Student: How does a small helical binder grip a surface where greasy side chains lie among charged groups and exposed backbone? That is the problem posed by this site on an Acinetobacter OmpA family protein.

The target sequence is: MNNLLLTVDNNGKPIILNNDGTTINNCPIRENALNNVIKPIEPSLDNINLAADSLFKFNGGKLTDLLPAGKSSLNELATKLNNQYARIDMIKLTGHTDRLGSEKYNQQLALQRALTVKNYLMNQGIAADKLSFASAGETQPVTNGCFDVQDRNALKACLQADRRVDVQILGIKKP

The starting minibinder is: SLEEHAKKLEDYANALLVKIFAENAGKDLTKEEVLAKGREELAKTGFSEEDKAIILEIMARNFPIFKKFFSSQ

Modelled complex:
């Protein structure tokens, strides 16, 4: 007995359906009864990018380095997570940097930022077992690398989009 | 109630998908491999054979989006 669906008919009686919509007990199934069955709500994926420059002081990654605008953005994210989802199955937090600096430093900075966001969200009521965190360091840019930019300040500005924390949410949104 | 029971099976199926993908991070699991691992875990539970079959069906249906989530970087 593989691929069976437990549901109810028009009279509220429990029935078991094969994958093709037929009943196991040779009872006829009307197509309207299938349309009135409680359908499983399919999970969805949501993606949110948090600009690191908005979250943290320059080169910061600790909880004490969060800017007021950063705290506001994380409060809004926590509100979304707590109120807009019927169920959260997992949240993946991935820290990213630009290519400037050493790879080891960038890996550690990105990891610290992702962990700080995780800890902040936990303090706002998000269950720890729903949160994972990782670092991609500089290895996943979204910019073209800005290799023709010579001025250091212009280069930092050009690479801004690479400095981010990505939030992926697997779950079921409220209707 | 029947609705509460269905929710219990759905919640368990999704939690089991999370567990399997998390424990096998970095592997390119097929649907068949995930379902086989699901059967191994379900064998340790007290669910009826009917409920186990329903859990596996939910896992099969939800497999593509869970794979997409755990395969993204």
């Amino acid at each position: 007995m593989n691929n069976l669906l437990l549901t109810v008919d028009n009279n509220g009686k429990p029935i078991i359906l094969n994958n093709d919509g037929t009943t196991i007990n040779n009872c006829p199934i009307r197509e309207n009864a299938l349309n009135n069955v409680i359908k499983p709500i399919e999970p969805s994926l949501d993606n949110i990018n948090l600009a690191a420059d908005s979250l943290f002081k320059f080169n910061g990654g600790k909880l004490t380095d969060l800017l007021p605008a950063g705290k506001s953005s994380l409060n809004e994210l926590a509100t979304k997570l707590n109120n807009q989802y019927a169920r959260i199955d997992m949240i993946k937090l991935t820290g990213h940097t630009d290519r400037l600096g050493s790879e080891k430093y960038n890996q550690q900075l990105a990891l610290q930022r992702a962990l700080t966001v995780k800890n902040y969200l936990m303090n706002q009521g998000i269950a720890a077992d729903k949160l994972s965190f990782a670092s991609a360091g500089e290895t996943q840019p979204v910019t073209n690398g800005c290799f023709d930019v010579q001025d250091r300040n212009a280069l930092k500005a050009c690479l801004q989009a690479d400095r981010r924390v990505d939030v992926q949410i697997l779950g079921i949104k409220k209707p | 109630s029947l609705e509460e029971h269905a929710k219990k099976l759905e919640d368990y199926a999704n939690a089991l998908l999370v567990k399997i993908f998390a424990e096998n991070a970095g592997k390119d699991l097929t649907k068949e491999e995930v379902l086989a691992k699901g059967r191994e875990e379900l064998a340790k539970t007290g669910f009826s054979e009917e409920d186990k079959a329903i859990i596996l069906e939910i896992m099969a249906r939800n497999f593509p989006i869970f794979k997409k989530f755990f395969s993204s970087q």

Tutor: It has to cover the nonpolar patches while finding partners for the polar groups it takes away from water. The starting design, our first reference, does this mostly with helix 3, plus a little of helix 1. Every structure and binding effect here is a model's prediction, plausible perhaps, but not measured.

Student: What happens on swapping the binder's Asn62 to His, in helix 3?

Tutor: Predicted binding stays about the same. Either side chain rests on target Pro43. The pose shifts and binder Arg61 gains a salt bridge to target Glu42, but with no net benefit, so the reference stays.

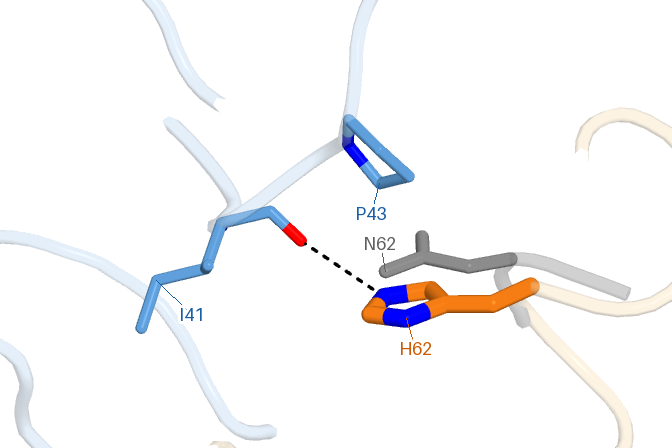
Binder Asn62 to His, with the old side chain gray, the new one orange, and target Ile41 and Pro43 blue. Dashes in these pictures mark polar contacts in a single prediction; only those that persist from model to model count as bonds in the text.

Student: And Val18 to Lys, in helix 1?

Tutor: That is expected to hurt. Valine lies against target Asp89. Lysine might seem a natural partner for an acid, yet the mutant has no reliable placement. Perhaps the spot suits a compact side chain better than a long, charged one.

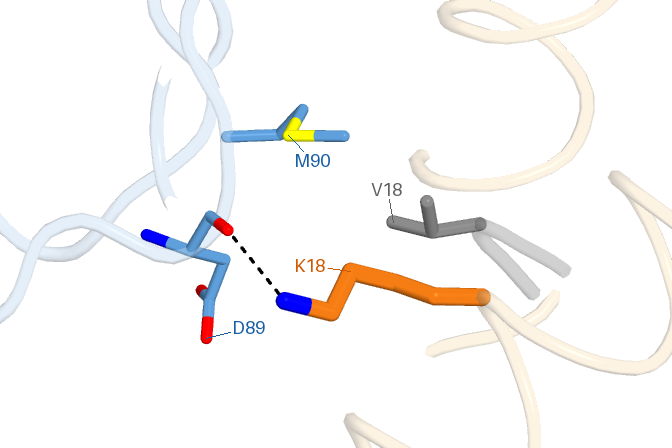
Binder Val18 to Lys, with target Asp89 and Met90.

Student: What about Ala53 to Ser, in helix 3?

Tutor: It is predicted to bind far worse. Ala53 has no steady contact with the target, so contacts don't explain why the mutant lacks a dependable pose. Serine favors helices less than alanine does, which may matter.

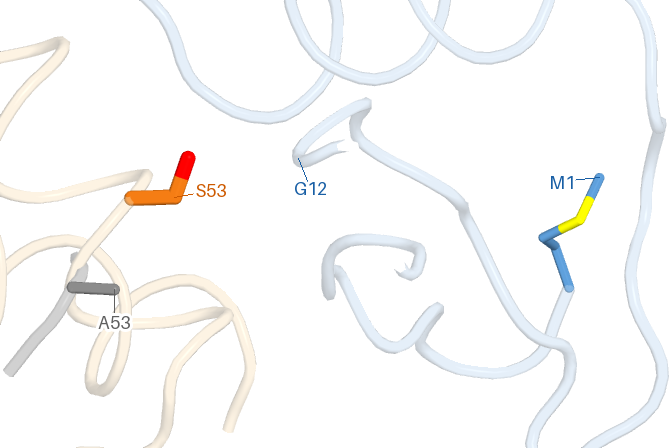
Binder Ala53 to Ser, with target Met1 and Gly12.

Student: How does Glu10 to Tyr, in helix 1, fare?

Tutor: It comes out ahead in the prediction. Glutamate only grazes the target, whereas tyrosine sits against target Leu4 and Pro40 and hydrogen-bonds to the Leu4 backbone. A ring tipped with a hydroxyl plausibly suits that mixed surface. The pose also shifts, bringing binder Leu2 onto target Thr7 and Ile38, and binder His5 onto target Pro14. This mutant becomes the reference.

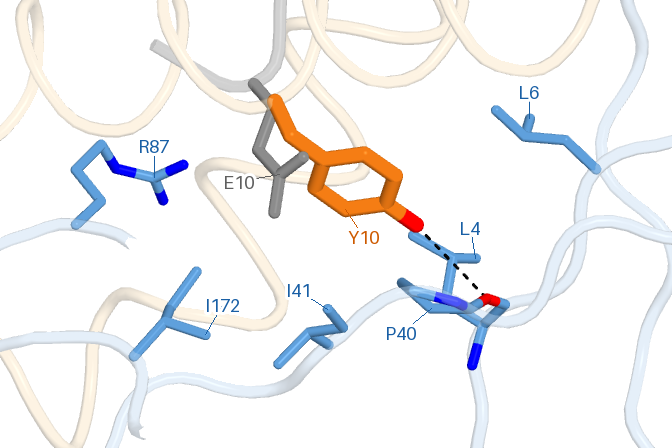
Binder Glu10 to Tyr, with target Leu4, Leu6, Pro40, Ile41, Arg87 and Ile172.

Student: Suppose the swap is Ile65 to Ala, in helix 3?

Tutor: The modelled interaction gets much weaker. Isoleucine covers target Pro43, Ser44, Leu45 and Leu170, and with alanine no convincing pose emerges. A methyl group is probably too small to fill this largely nonpolar patch.

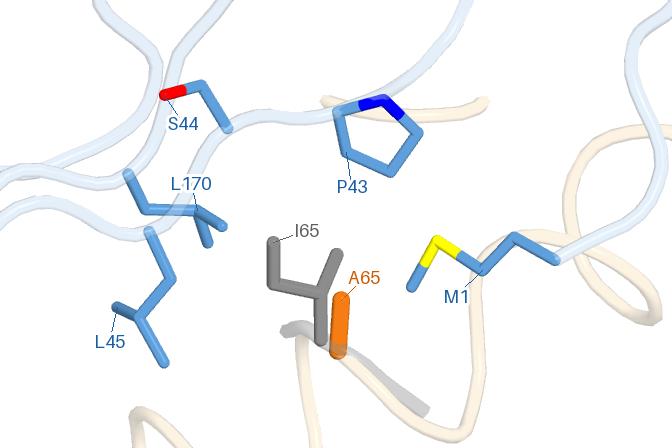
Binder Ile65 to Ala, with target Pro43, Ser44, Leu45 and Leu170.

Student: What does Leu2 to Tyr do, at the start of helix 1?

Tutor: It is predicted to be harmful. Leucine nestles among target Thr7, Val8, Pro14 and Ile38. Tyrosine instead meets target Leu17 in a shifted pose, while binder His5 leaves target Pro14 and binder Tyr10 leaves target Leu4. It seems to fit leucine's niche poorly.

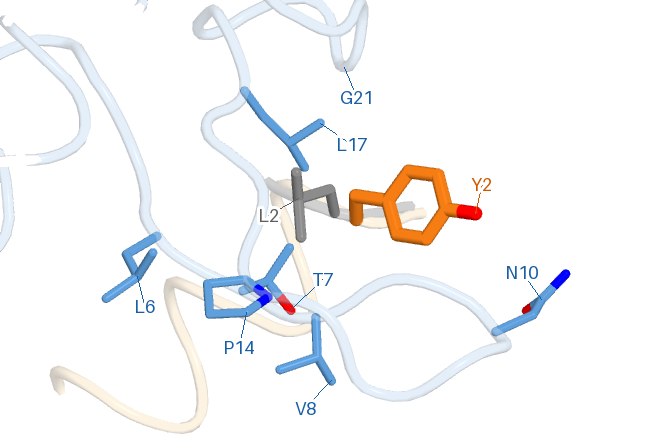
Binder Leu2 to Tyr, with target Thr7, Val8, Pro14 and Leu17.

Student: And Phe69 to Tyr, in helix 3?

Tutor: That falls far behind in the prediction. Phenylalanine lies among target Leu45, Met90, Ile91, Lys92, Gln168 and Leu170, and its backbone hydrogen-bonds to that lysine. The mutant cannot be placed with confidence, possibly because the added hydroxyl finds neither room nor a partner.

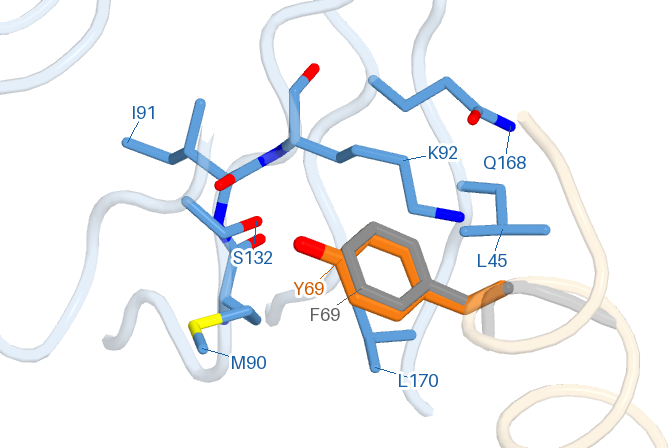
Binder Phe69 to Tyr, laid onto the reference pose, with target Leu45, Met90, Lys92 and Leu170.

Student: What about Phe69 to Leu?

Tutor: It too is predicted to bind much worse, with no trustworthy pose. Leucine is nonpolar but smaller and branched, which suggests that the pocket around target Met90 and Leu170 needs a broad, flat ring.

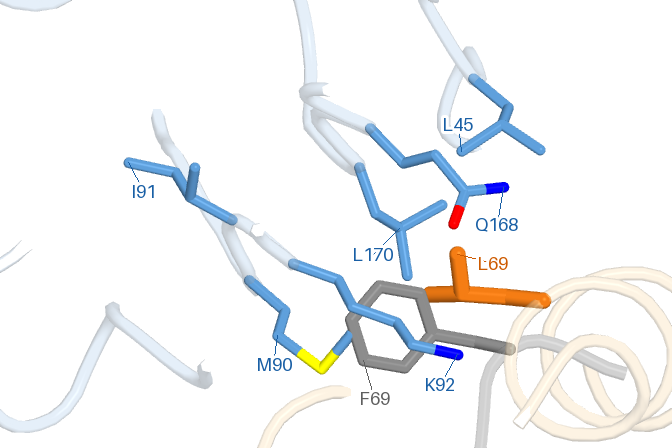
Binder Phe69 to Leu, with target Leu45, Met90, Ile91, Lys92, Gln168 and Leu170.

Student: How about Asp11 to Asn, in helix 1?

Tutor: This is expected to hurt badly. Aspartate forms a salt bridge with target Arg87. Asparagine has nearly the same shape without the charge, and the pose becomes uncertain, so the charge is probably what counts.

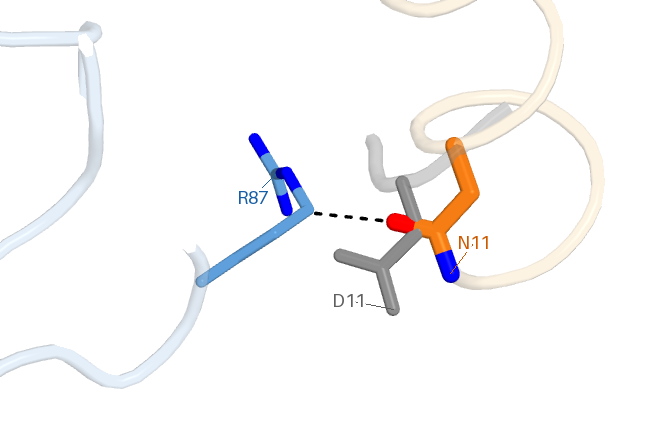
Binder Asp11 to Asn, with target Arg87.

Student: What follows from Phe70 to Ile, in helix 3?

Tutor: Modelled binding gets far weaker, and no clear pose remains. Phe70 only brushes target Met90 and Lys92, so its contacts don't account for this. The ring might support the binder's own fold.

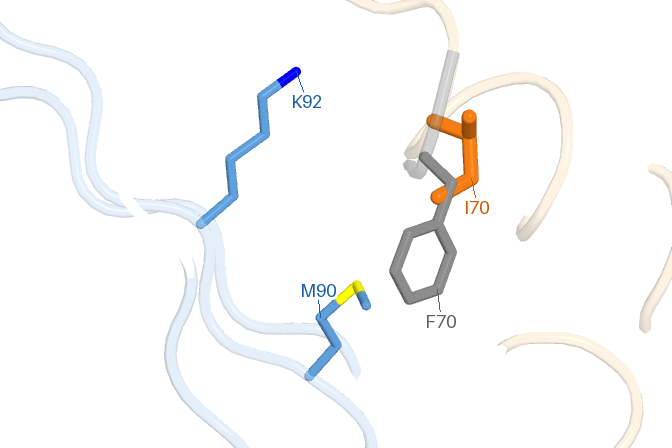
Binder Phe70 to Ile, with target Met90 and Lys92.

Student: And Ile54 to Asn, earlier in that helix?

Tutor: The mutant comes out behind in the prediction. Isoleucine presses on target Pro14 and Ile16, a nonpolar surface that an amide presumably suits less well. The binder shifts, with Asn54 meeting target Ile29. Binder Leu35 reaches target Val8, but binder Leu2 loses target Thr7, Val8 and Ile38.

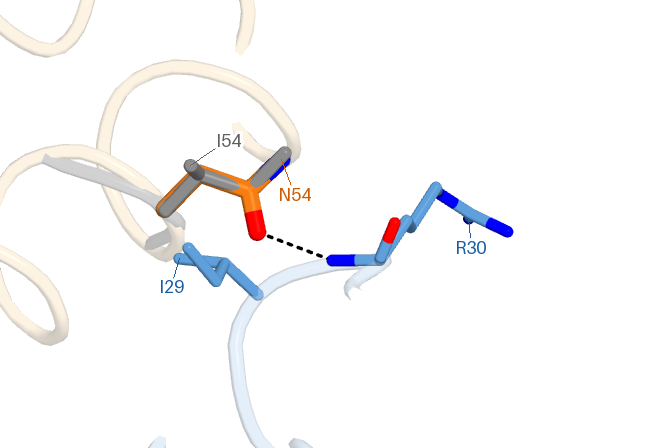
Binder Ile54 to Asn, the old binder laid onto the new pose, with target Ile29 and Arg30.

Student: What does Asn14 to Gly do, in helix 1?

Tutor: It is predicted to be helpful. Asparagine leans on target Asp89, which glycine scarcely reaches. Binder Tyr10 gives up target Leu4 and gains a backbone hydrogen bond to target Arg87, while binder Leu2 loses target Ile38. Glycine usually costs helix stability, but removing the side chain may let this helix settle more comfortably on the target. The reference now carries Tyr10 and Gly14.

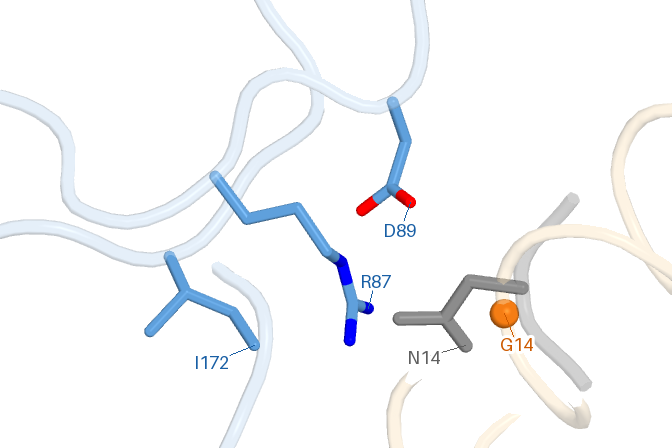
Binder Asn14 to Gly, with target Arg87, Asp89 and Ile172.

Student: What about Asn62 to His on this reference?

Tutor: Here it is predicted to bind far better. Histidine keeps the contact with target Pro43 and adds a hydrogen bond to the backbone of target Ile41. Binder Leu2 also picks up target Pro14, Asn36 and Ile38. The same swap is neutral in the starting design, so Tyr10, Gly14 or both probably position the ring for that bond. His62 joins the reference.

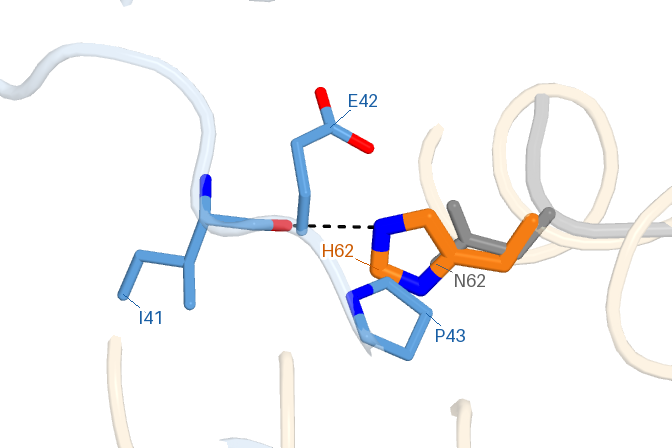
Binder Asn62 to His, with target Ile41, Glu42 and Pro43.

Student: And Phe69 to Gln?

Tutor: That is expected to hurt greatly, and the binder has no reliable placement. A flexible, polar amide is presumably a poor substitute for a ring lodged among target Leu45, Met90 and Leu170.

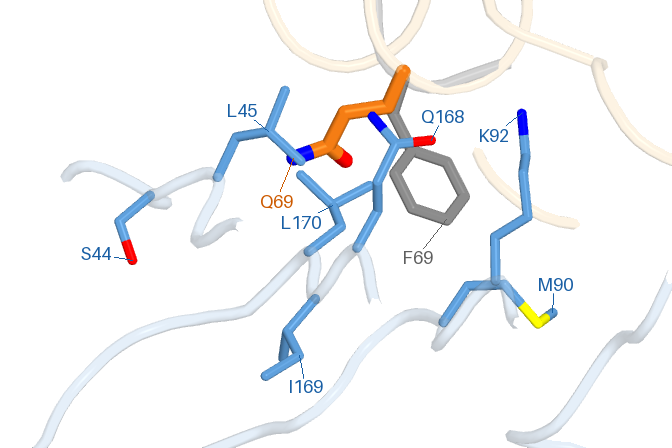
Binder Phe69 to Gln, laid onto the reference pose, with target Leu45, Met90, Lys92 and Leu170.

Student: How does His62 to Ile compare?

Tutor: The modelled interaction gets weaker. Isoleucine still touches target Pro43, but its side chain cannot hydrogen-bond to target Ile41, a likely cause. Binder Tyr10 also trades target Ile41 for Pro40, Arg87 and Ile172, while binder Ile54 loses target Leu6 and binder Glu57 loses its hydrogen bond to target Asn2.

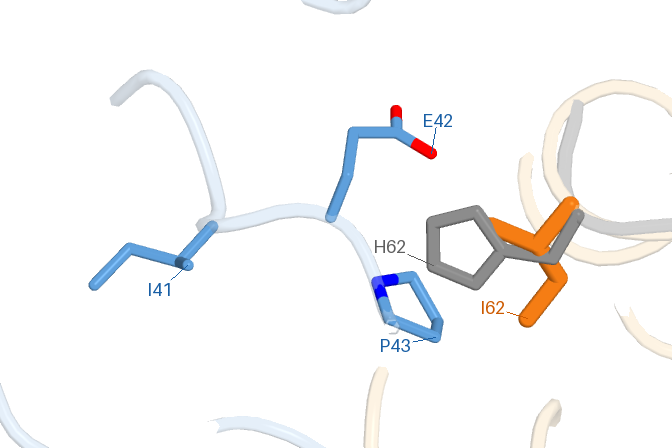
Binder His62 to Ile, with target Ile41, Glu42 and Pro43.

Student: What about Ser72 to Ala, in the loop after helix 3?

Tutor: It is predicted to be harmless, though no gain, so the reference keeps serine. The hydroxyl's hydrogen bonds to target Lys92 and Gln168 disappear, while the backbone bond to that lysine survives. Water may serve those partners about as well.

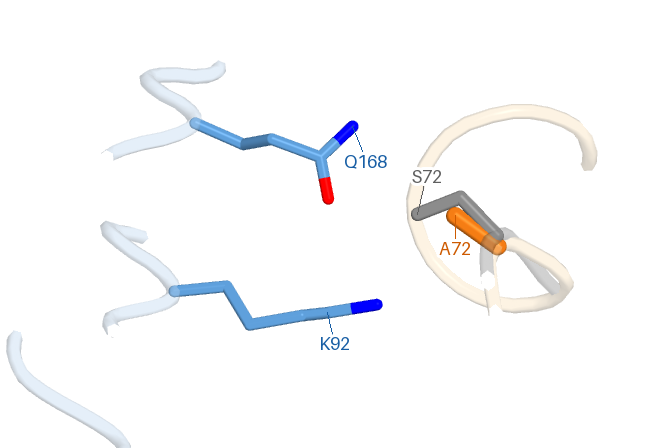
Binder Ser72 to Ala, with target Lys92 and Gln168.

Student: And Arg61 to His, in helix 3?

Tutor: The two come out about level in the prediction. Arginine lies along target Met1, Leu4 and Pro40, bonds to the Asn2 backbone and forms a salt bridge with Glu42. Histidine keeps only target Leu4 and Glu42, hydrogen-bonding to the latter, and binder Glu57 loses target Asn2. The salt bridge thus seems replaceable, though Arg61 stays.

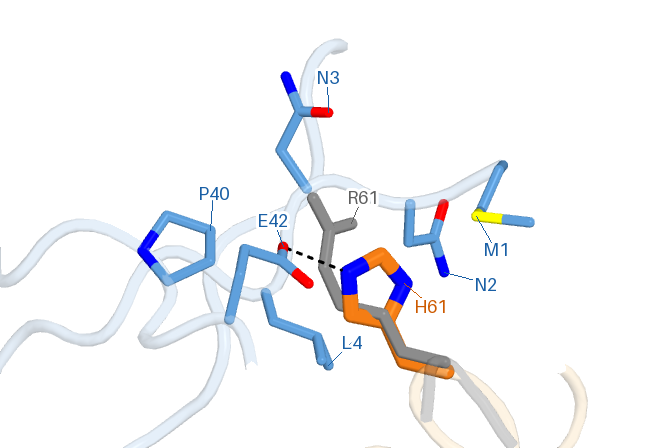
Binder Arg61 to His, with target Met1, Asn2, Leu4, Pro40 and Glu42.

Student: What does Leu2 to Phe do?

Tutor: Little change in binding is expected. Phenylalanine keeps leucine's partners and adds target Leu6. Binder His5 gains target Lys13 and binder Leu9 gains target Pro14, but binder Glu57 and Arg61 lose target Asn2 and Leu4, respectively. Since a ring fits, tyrosine's trouble here is probably its hydroxyl. Leu2 stays.

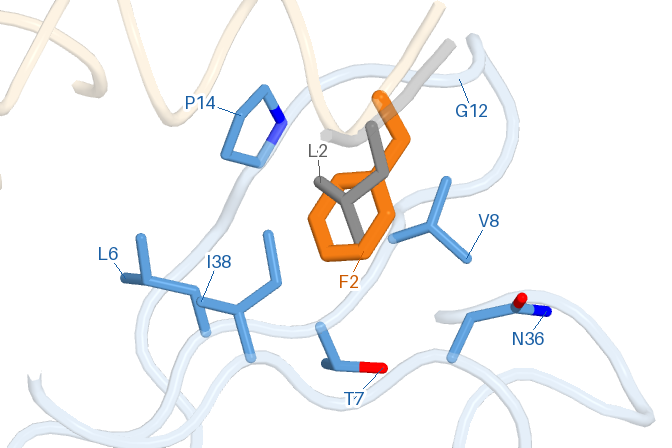
Binder Leu2 to Phe, with target Leu6, Thr7, Val8, Pro14, Asn36 and Ile38.

Student: Which design is best overall?

Tutor: The one combining Glu10 to Tyr, Asn14 to Gly and Asn62 to His. It is predicted to bind far better than the start, with a confidently modelled interface.

Its sequence is: SLEEHAKKLYDYAGALLVKIFAENAGKDLTKEEVLAKGREELAKTGFSEEDKAIILEIMARHFPIFKKFFSSQ

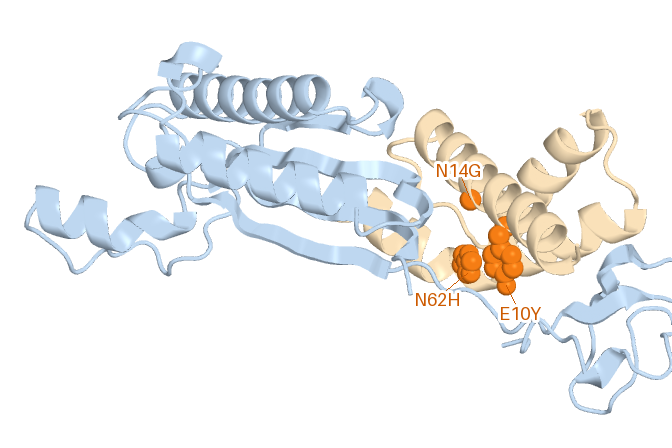
The whole final complex, with the target pale blue, the binder pale orange and the side chains that differ from the start as orange spheres.

Student: So what does this target want from a binder?

Tutor: The predictions favor well-fitted nonpolar side chains: Phe69 in the pocket around target Met90 and Leu170, Ile65 over target Pro43 and Leu45, Ile54 on target Pro14 and Ile16, and leucine or phenylalanine at position 2. Around these, they favor precise polar partners: a negative Asp11 for target Arg87, and Tyr10 and His62 bonding to the backbone of target Ile41, with tiny Gly14 near target Asp89. Binder positions 61 and 72 appear more forgiving.

They argue against shrinking Ile65, replacing Phe69 even with a close relative, adding polar groups at binder positions 2 or 54, neutralizing Asp11, removing His62's hydrogen bond, or putting lysine at position 18. They also favor keeping the binder's Ala53 and Phe70, although neither makes much contact with the target.